Side-chain swaps in a minibinder against a DUF4276 family protein

The starting design is a 71-residue minibinder that lays two helices against its target, a DUF4276 family protein from Eubacteriales. All structures and binding outcomes here are computed, and none is measured.

Target sequence: MKNKYIQYYVEGETEVKLINVLKTELKVIRAGKVQKMNVVDNMFTDARLMTLRAGTIVVLVFDTDTGNVDTLNKNLEKLRKCSAISEIVTIPQNPNLEGELVYSCAIKSIRELLDSKSNEKFKSDIIRTTNLTSKLMRHDFDIKKFWSHDPPSLYKGIKNMADKIRLIG

Starting binder: NRRARRLREALEFAEDLHSNYIEALERTQGDTPSARKKRAKLRAAIAVQRPAVRMLRRQLRREERGGHHDQ

Structure prediction before any mutation:
Amino acid sequence: MKNKYIQYYVEGETEVKLINVLKTELKVIRAGKVQKMNVVDNMFTDARLMTLRAGTIVVLVFDTDTGNVDTLNKNLEKLRKCSAISEIVTIPQNPNLEGELVYSCAIKSIRELLDSKSNEKFKSDIIRTTNLTSKLMRHDFDIKKFWSHDPPSLYKGIKNMADKIRLIG
Amino acid sequence: NRRARRLREALEFAEDLHSNYIEALERTQGDTPSARKKRAKLRAAIAVQRPAVRMLRRQLRREERGGHHDQ
């Protein structure tokens, strides 16, 4: 059986923190390296793609609340031409990470997850917390709901492929 | 210290990317025009990334010293 390399590209620090919890502590998604790359705002460079090992599965996690699809489509075209990449897995967040968390946990607003003073404060609280795993479990986090949305109609040519990285047990 | 934490995370990602460029350069062997072009692109990326890493290290060291001193 061939080893598979997985490279996650995610928008920001909040996603990095959460994905590390999901893959390492909860073990509900496939293991892989994580780098920040906002694929709806920035283009991949040739040099960055040259760092990928042959047979890499590239996983793109991106928000859909800005409606900026042009850069994302250009990035997808560039990735399709990269011979090192065996598969491109797209994971649209609808509308964003906070929305996915509210939907997948038994909460009404994102501040409830960590008992934050405000929804704005949540972003700094999630980076600082050492108990994110227990908070997710306390709020009945459901990996089958997380990342389960179809993208908005502006993104209709881009499928939600999160099932390819979930570990359902 | 929020600023130090942000600088530490930025530094970690910058160092990882720098290491990835170096590893890719080491893997790119041969004397073909294609191999030489790939190495040239990787060397150019390293030349940009290395000073970026150094700047983040300096900023973090300043922040960690300033964060622990009464002035």

Along binder helix 1, R5 rests on target I127 and R128, F13 on target V16 and K36, and Y21 on target A47 and T51. Binder D16, N20 and R27 make polar contacts across target K33, Q35 and T51. From helix 2, K38, K41 and L42 gather around target M50. Each step changes the parent, meaning the best design so far. Residues belong to the binder unless marked as the target's.

Step 1. R5W/R6A/N20P/K38L. In the parent, R5 lies on target I127 and R128, R6 has no lasting partner, N20 hydrogen-bonds to target K33, and K38 meets target M50. The predicted affinity flag is sharply down, and the parent stays. The variant cannot be placed reliably. Proline probably disrupts helix 1, though N20P is not tested alone.

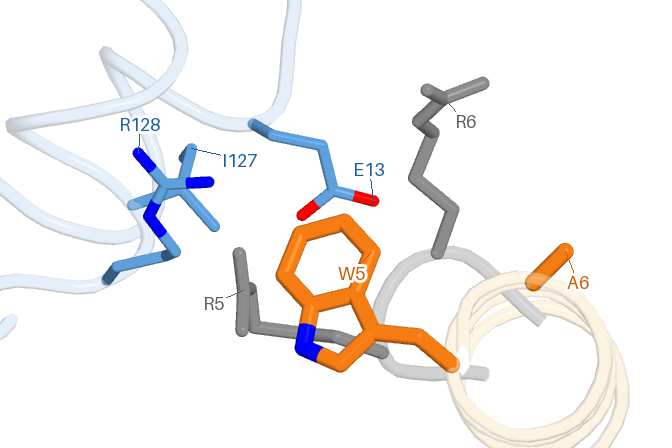
R5W and R6A, with old side chains in gray, new ones in orange, and target E13, I127 and R128 in blue. These views use one predicted model apiece and draw its polar contacts as dashes; the description keeps to bonds found in a majority of the models.

Step 2. R2E/K38F. R2 sits near the equally positive target R128, and K38 leans on target M50. Predicted affinity is logged as improved, and this becomes the parent. The binder shifts: E2 has no stable contact, F38 grazes target M50, and E12 gains a salt bridge to target K36. Relieving charge repulsion may help, but neither swap can be credited separately.

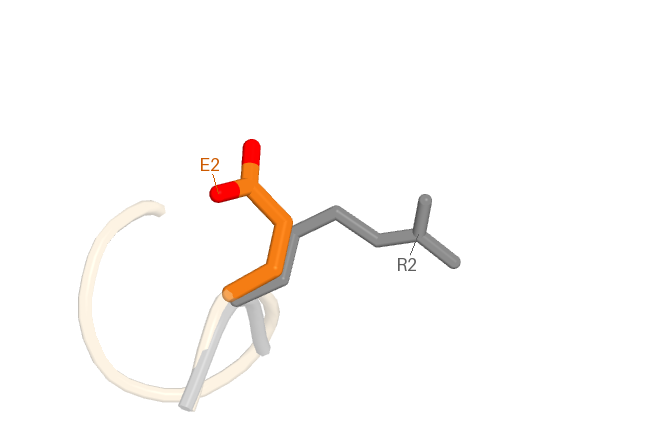
R2E, with the old binder laid onto the new pose and no target residue close enough to draw.

Step 3. E23Q/R27D. E23 forms a salt bridge with target K33, while R27 hydrogen-bonds to the backbone of target T51 and lies against target R53. The call is that predicted binding falls steeply, so both swaps are dropped. No dependable pose emerges. Glutamine lacks the bridging charge and aspartate cannot donate arginine's hydrogen bond, so either loss could matter.

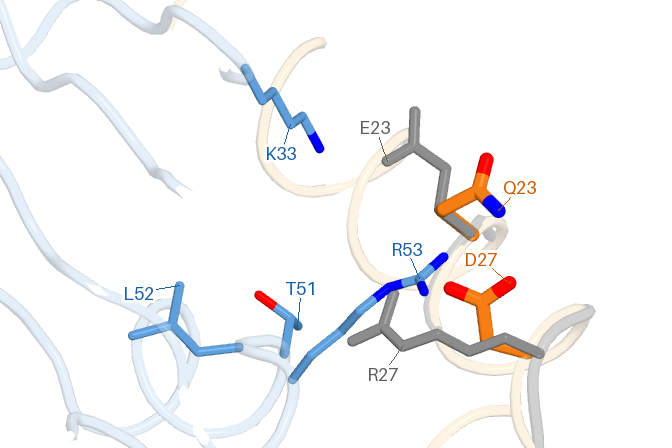
R27D and E23Q on the earlier pose, with target K33, T51, L52 and R53.

Step 4. N20S/E23I/R27Y/L42M. N20 hydrogen-bonds to target K33 and Q35, E23 pairs with target K33, R27 holds target T51 and R53, and L42 brushes target M50. Relative to the parent, the set greatly weakens the modelled association and is discarded. S20 hardly reaches the target, I23 and Y27 settle against target K33, and M42 meets target M50 and T51. The new packing apparently cannot replace the lost polar bonds.

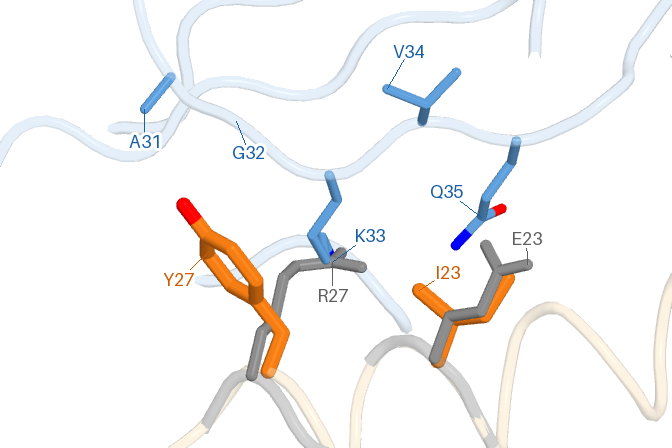
R27Y and E23I in the new pose, with target G32, K33 and Q35.

Step 5. R5L. In this parent, R5 has no persistent contact with the target. The predicted affinity flag is flat, and R5 stays. Leucine finds no partner either, which probably explains why charge matters so little here in this pose.

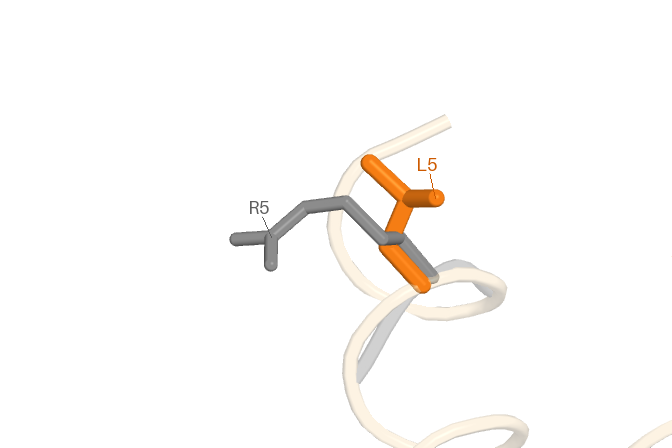
R5L, with no target residue near enough to draw.

Step 6. D16R. D16, midway along helix 1, rests against target Q35. Predicted affinity is logged as much worse, and D16 stays. The complex has no trustworthy arrangement. A long, positive side chain may be crowded or repelled near target K36 and R48.

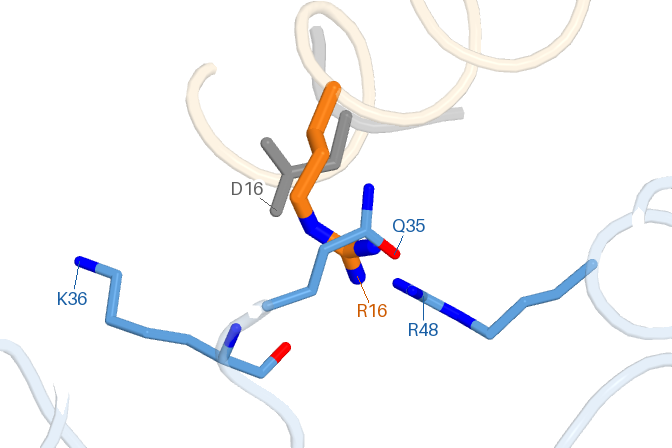
D16R on the earlier pose, with target Q35, K36 and R48.

Step 7. E9F/E12D/F13Q/K41M. E9 has no regular partner, E12 bridges to target K36 close to the acidic target E13, F13 touches target R48, and K41 touches target M50. The call is that predicted binding rises, making this the parent. In a shifted pose, F9 covers target E13, V16 and K36, Q13 hydrogen-bonds to the backbone of target K36, and M41 spans target D46, A47 and M50. D12 is free, and R5 returns to target I127. New nonpolar packing and the backbone bond plausibly share the gain.

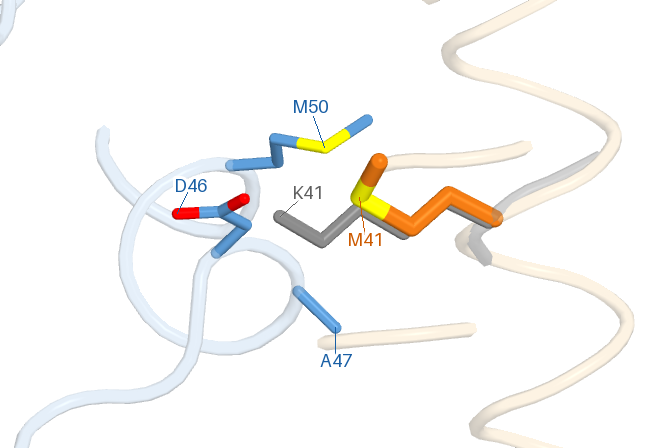
K41M in the new pose, with target D46, A47 and M50.

Step 8. F9E/E15Q/D16L/S19A. F9 sits on target E13, V16 and K36, D16 hydrogen-bonds to target Q35, and E15 and S19 make no lasting contact. Relative to the parent, the modelled association is far weaker, and nothing carries forward. E9 lies against the like-charged target E13, and L16 touches target Q35 without a hydrogen bond. These two swaps are the likelier causes.

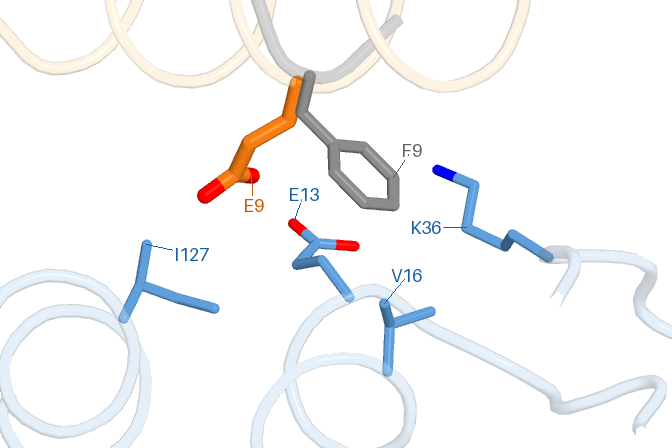
F9E, with target E13, V16, K36 and I127.

Step 9. R5K/E23I. R5 rests on target I127 and R128, while E23 only skims target K33. The predicted affinity flag is far down, and the parent stays. K5 makes only glancing contacts, I23 has no stable one, and R27 stops packing against target R53. Loosening at both ends of the helix 1 contact may explain the drop.

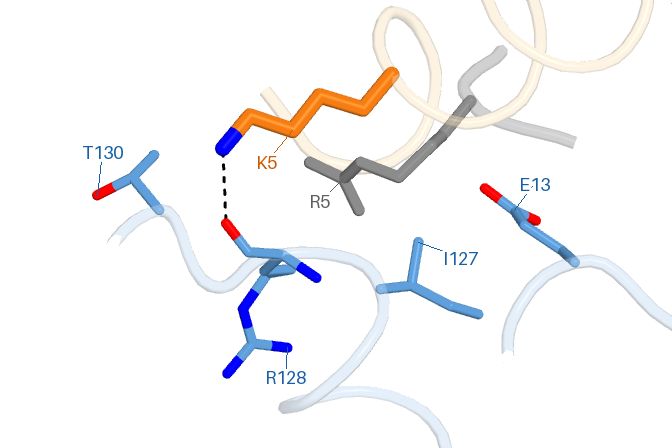
R5K, with target E13, I127, R128 and T130.

Step 10. R5Y/L42I. R5 lies along target I127 and R128, and L42 against target M50. Predicted affinity is logged as worse, and the pair is dropped. Both new residues keep those partners, I42 adds target A47, and polar bonds appear elsewhere. The contacts do not explain the loss.

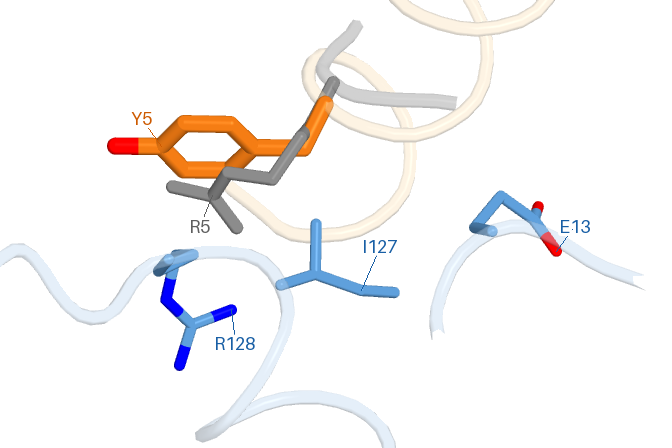
R5Y, with target E13, I127 and R128.

Step 11. E23D. E23 is just within reach of target K33. The call is that predicted binding is about level, and E23 stays. The shorter aspartate loses that faint contact but keeps the negative charge, suggesting that the direct touch adds little in this parent.

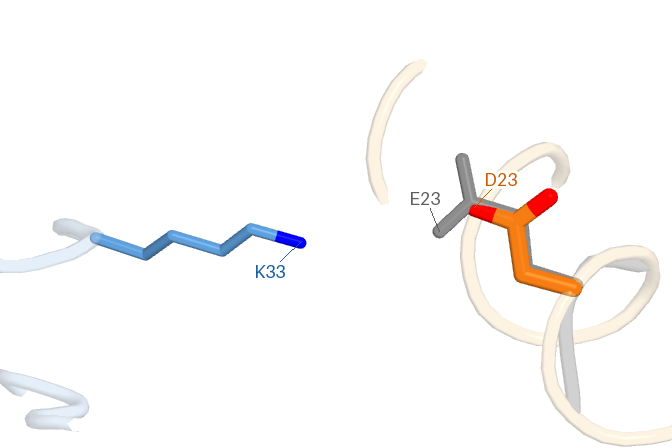
E23D, with target K33.

Step 12. R6H. R6, early in helix 1, has no settled partner. Relative to the parent, the modelled association is essentially unaltered, and R6 stays. Histidine brushes target E13, probably too lightly to matter.

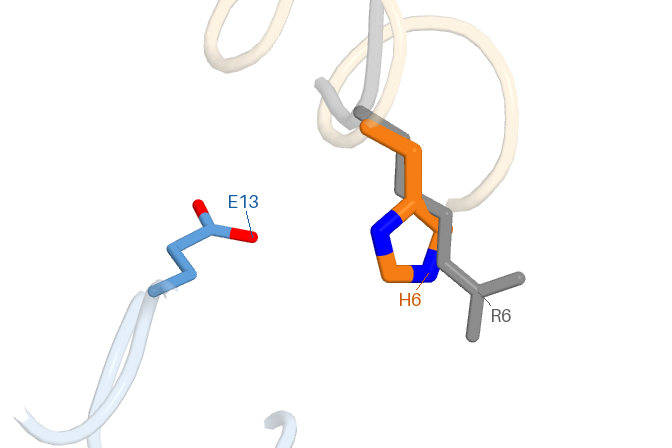
R6H, with target E13.

Step 13. F9I/Y21W/E23K/L42M. F9 covers target E13, V16 and K36, Y21 lies on target A47 and T51, E23 grazes target K33, and L42 meets target M50. The predicted affinity flag is steeply down, and the set is discarded. No clear binding position is found. Losing the F9 ring, crowding by tryptophan and placing lysine near target K33 are all possible causes.

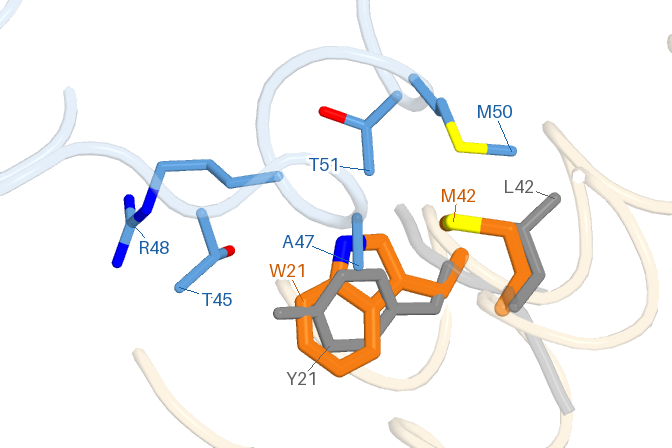
Y21W and L42M on the earlier pose, with target T45, A47, R48, M50 and T51.

Step 14. M41V. M41, on helix 2, stretches over target D46, A47 and M50. Predicted affinity is logged as improved, and V41 enters the parent. Valine keeps target A47 and M50 but leaves target D46. A compact side chain may suit this nonpolar patch because it has less flexibility to lose on binding.

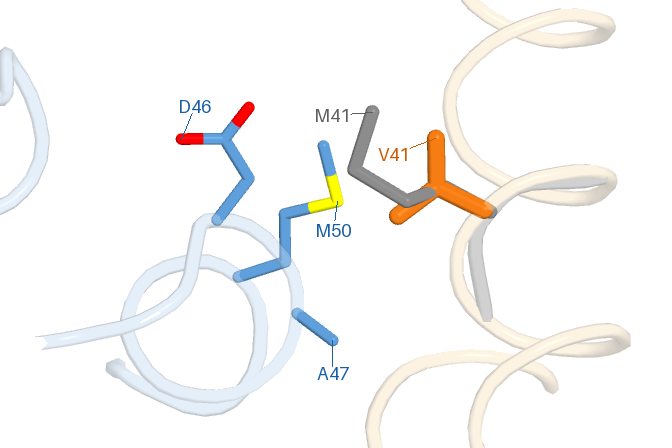
M41V, with target D46, A47 and M50.

Step 15. Q13D. Q13 lies against target K36 and hydrogen-bonds to its backbone. The call is that predicted binding falls, and Q13 stays. Aspartate scarcely reaches target K36, and the bond is gone. An opposite charge seems a poor substitute for glutamine's length and amide group.

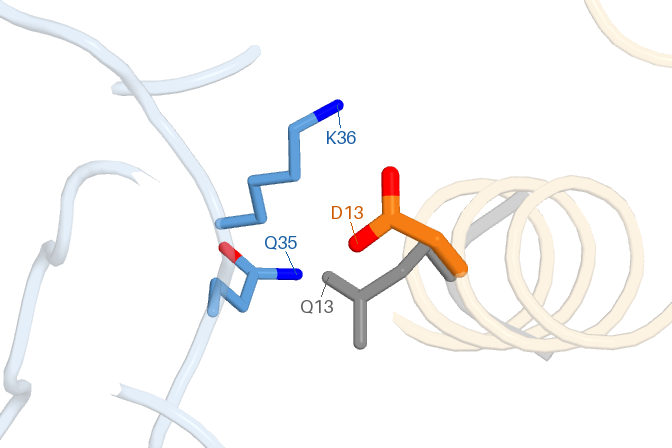
Q13D, with target Q35 and K36.

Step 16. F9N. The F9 ring sits among target E13, V16 and K36. Relative to the parent, the swap greatly weakens the modelled association and is dropped. N9 holds no contact, and the binder shifts. D12 gains a salt bridge to target K36, but those from E2 to target R128 and from R5 to target E13 break. The ring probably anchors this end of the helix.

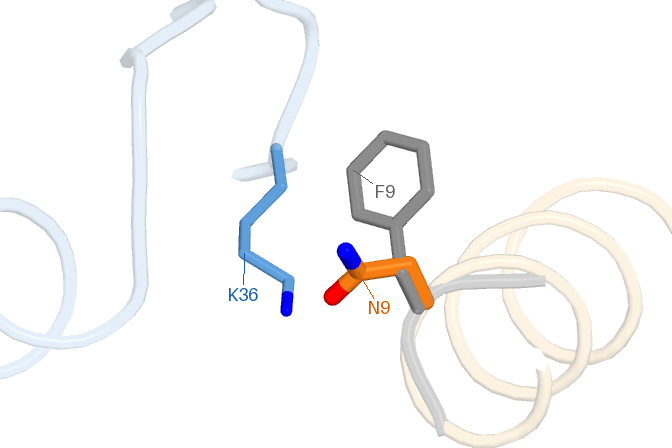
F9N in the new pose, with target K36.

Step 17. F9E. F9 again starts against target E13, V16 and K36. The predicted affinity flag is sharply down, and F9 stays. Glutamate touches only target E13, so lost nonpolar packing is the likely cost. This swap alone could account for much of the drop in step 8.

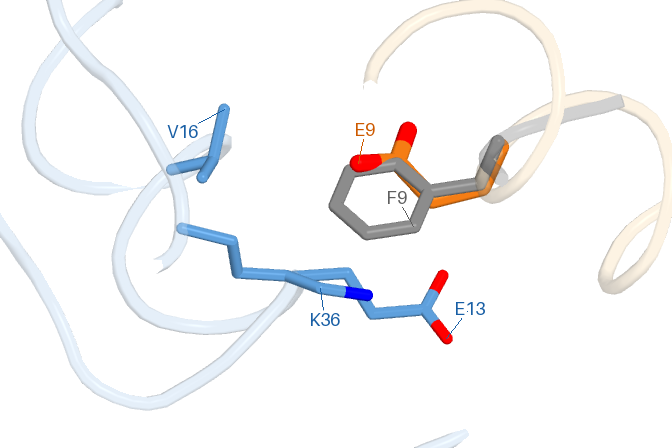
F9E, with target E13, V16 and K36.

Step 18. Q13A. Q13 supplies packing and a backbone hydrogen bond at target K36. Predicted affinity is logged as worse, and Q13 stays. Alanine makes no lasting contact, and L17 slips off target R48. As with aspartate, the side chain appears too short to make the bond.

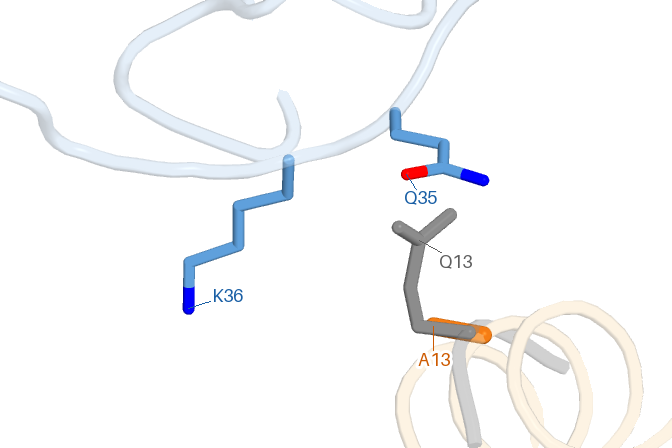
Q13A, with target Q35 and K36.

The best design overall comes from step 14. It carries R2E/E9F/E12D/F13Q/K38F/K41V, has a confidently modelled interface, and is predicted to bind far better than the start.

Final binder: NERARRLRFALDQAEDLHSNYIEALERTQGDTPSARKFRAVLRAAIAVQRPAVRMLRRQLRREERGGHHDQ

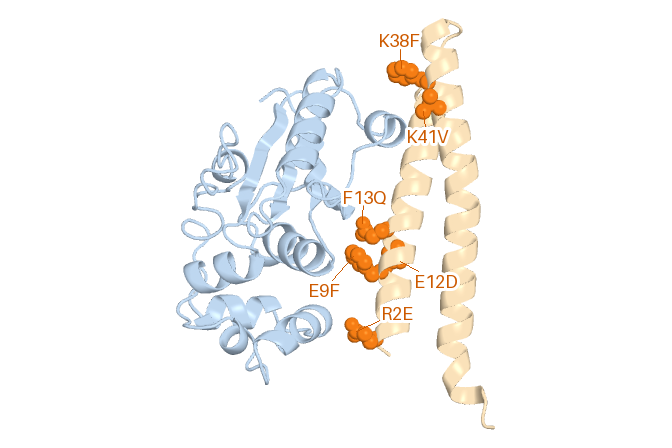
The whole final complex, with the target in pale blue, the binder in pale orange, and side chains that differ from the start as orange spheres.

Against this target, the predictions favor two nonpolar contact patches with hydrogen bonds alongside. Single swaps support phenylalanine at binder position 9, over target E13, V16 and K36, and valine at 41, on target A47 and M50. They also support glutamine at 13, reaching the backbone of target K36, and aspartate over arginine at 16, beside target Q35.

The remaining preferences rest on modelled contacts and combined swaps. F38 and L42 give nonpolar cover to target M50, L17 meets target R48, and N20, Y21 and A24 surround target T51, whose backbone takes a hydrogen bond from R27. E2 and R5 complement the charges of target R128 and E13. Either acid serves at 23, while every variant without one fares much worse, always with other swaps present.

The predictions disfavor asparagine or glutamate at 9, short side chains at 13 and arginine at 16. Less certainly, they argue against proline within helix 1 and against giving up the polar side chains at 20, 23 and 27 for extra packing.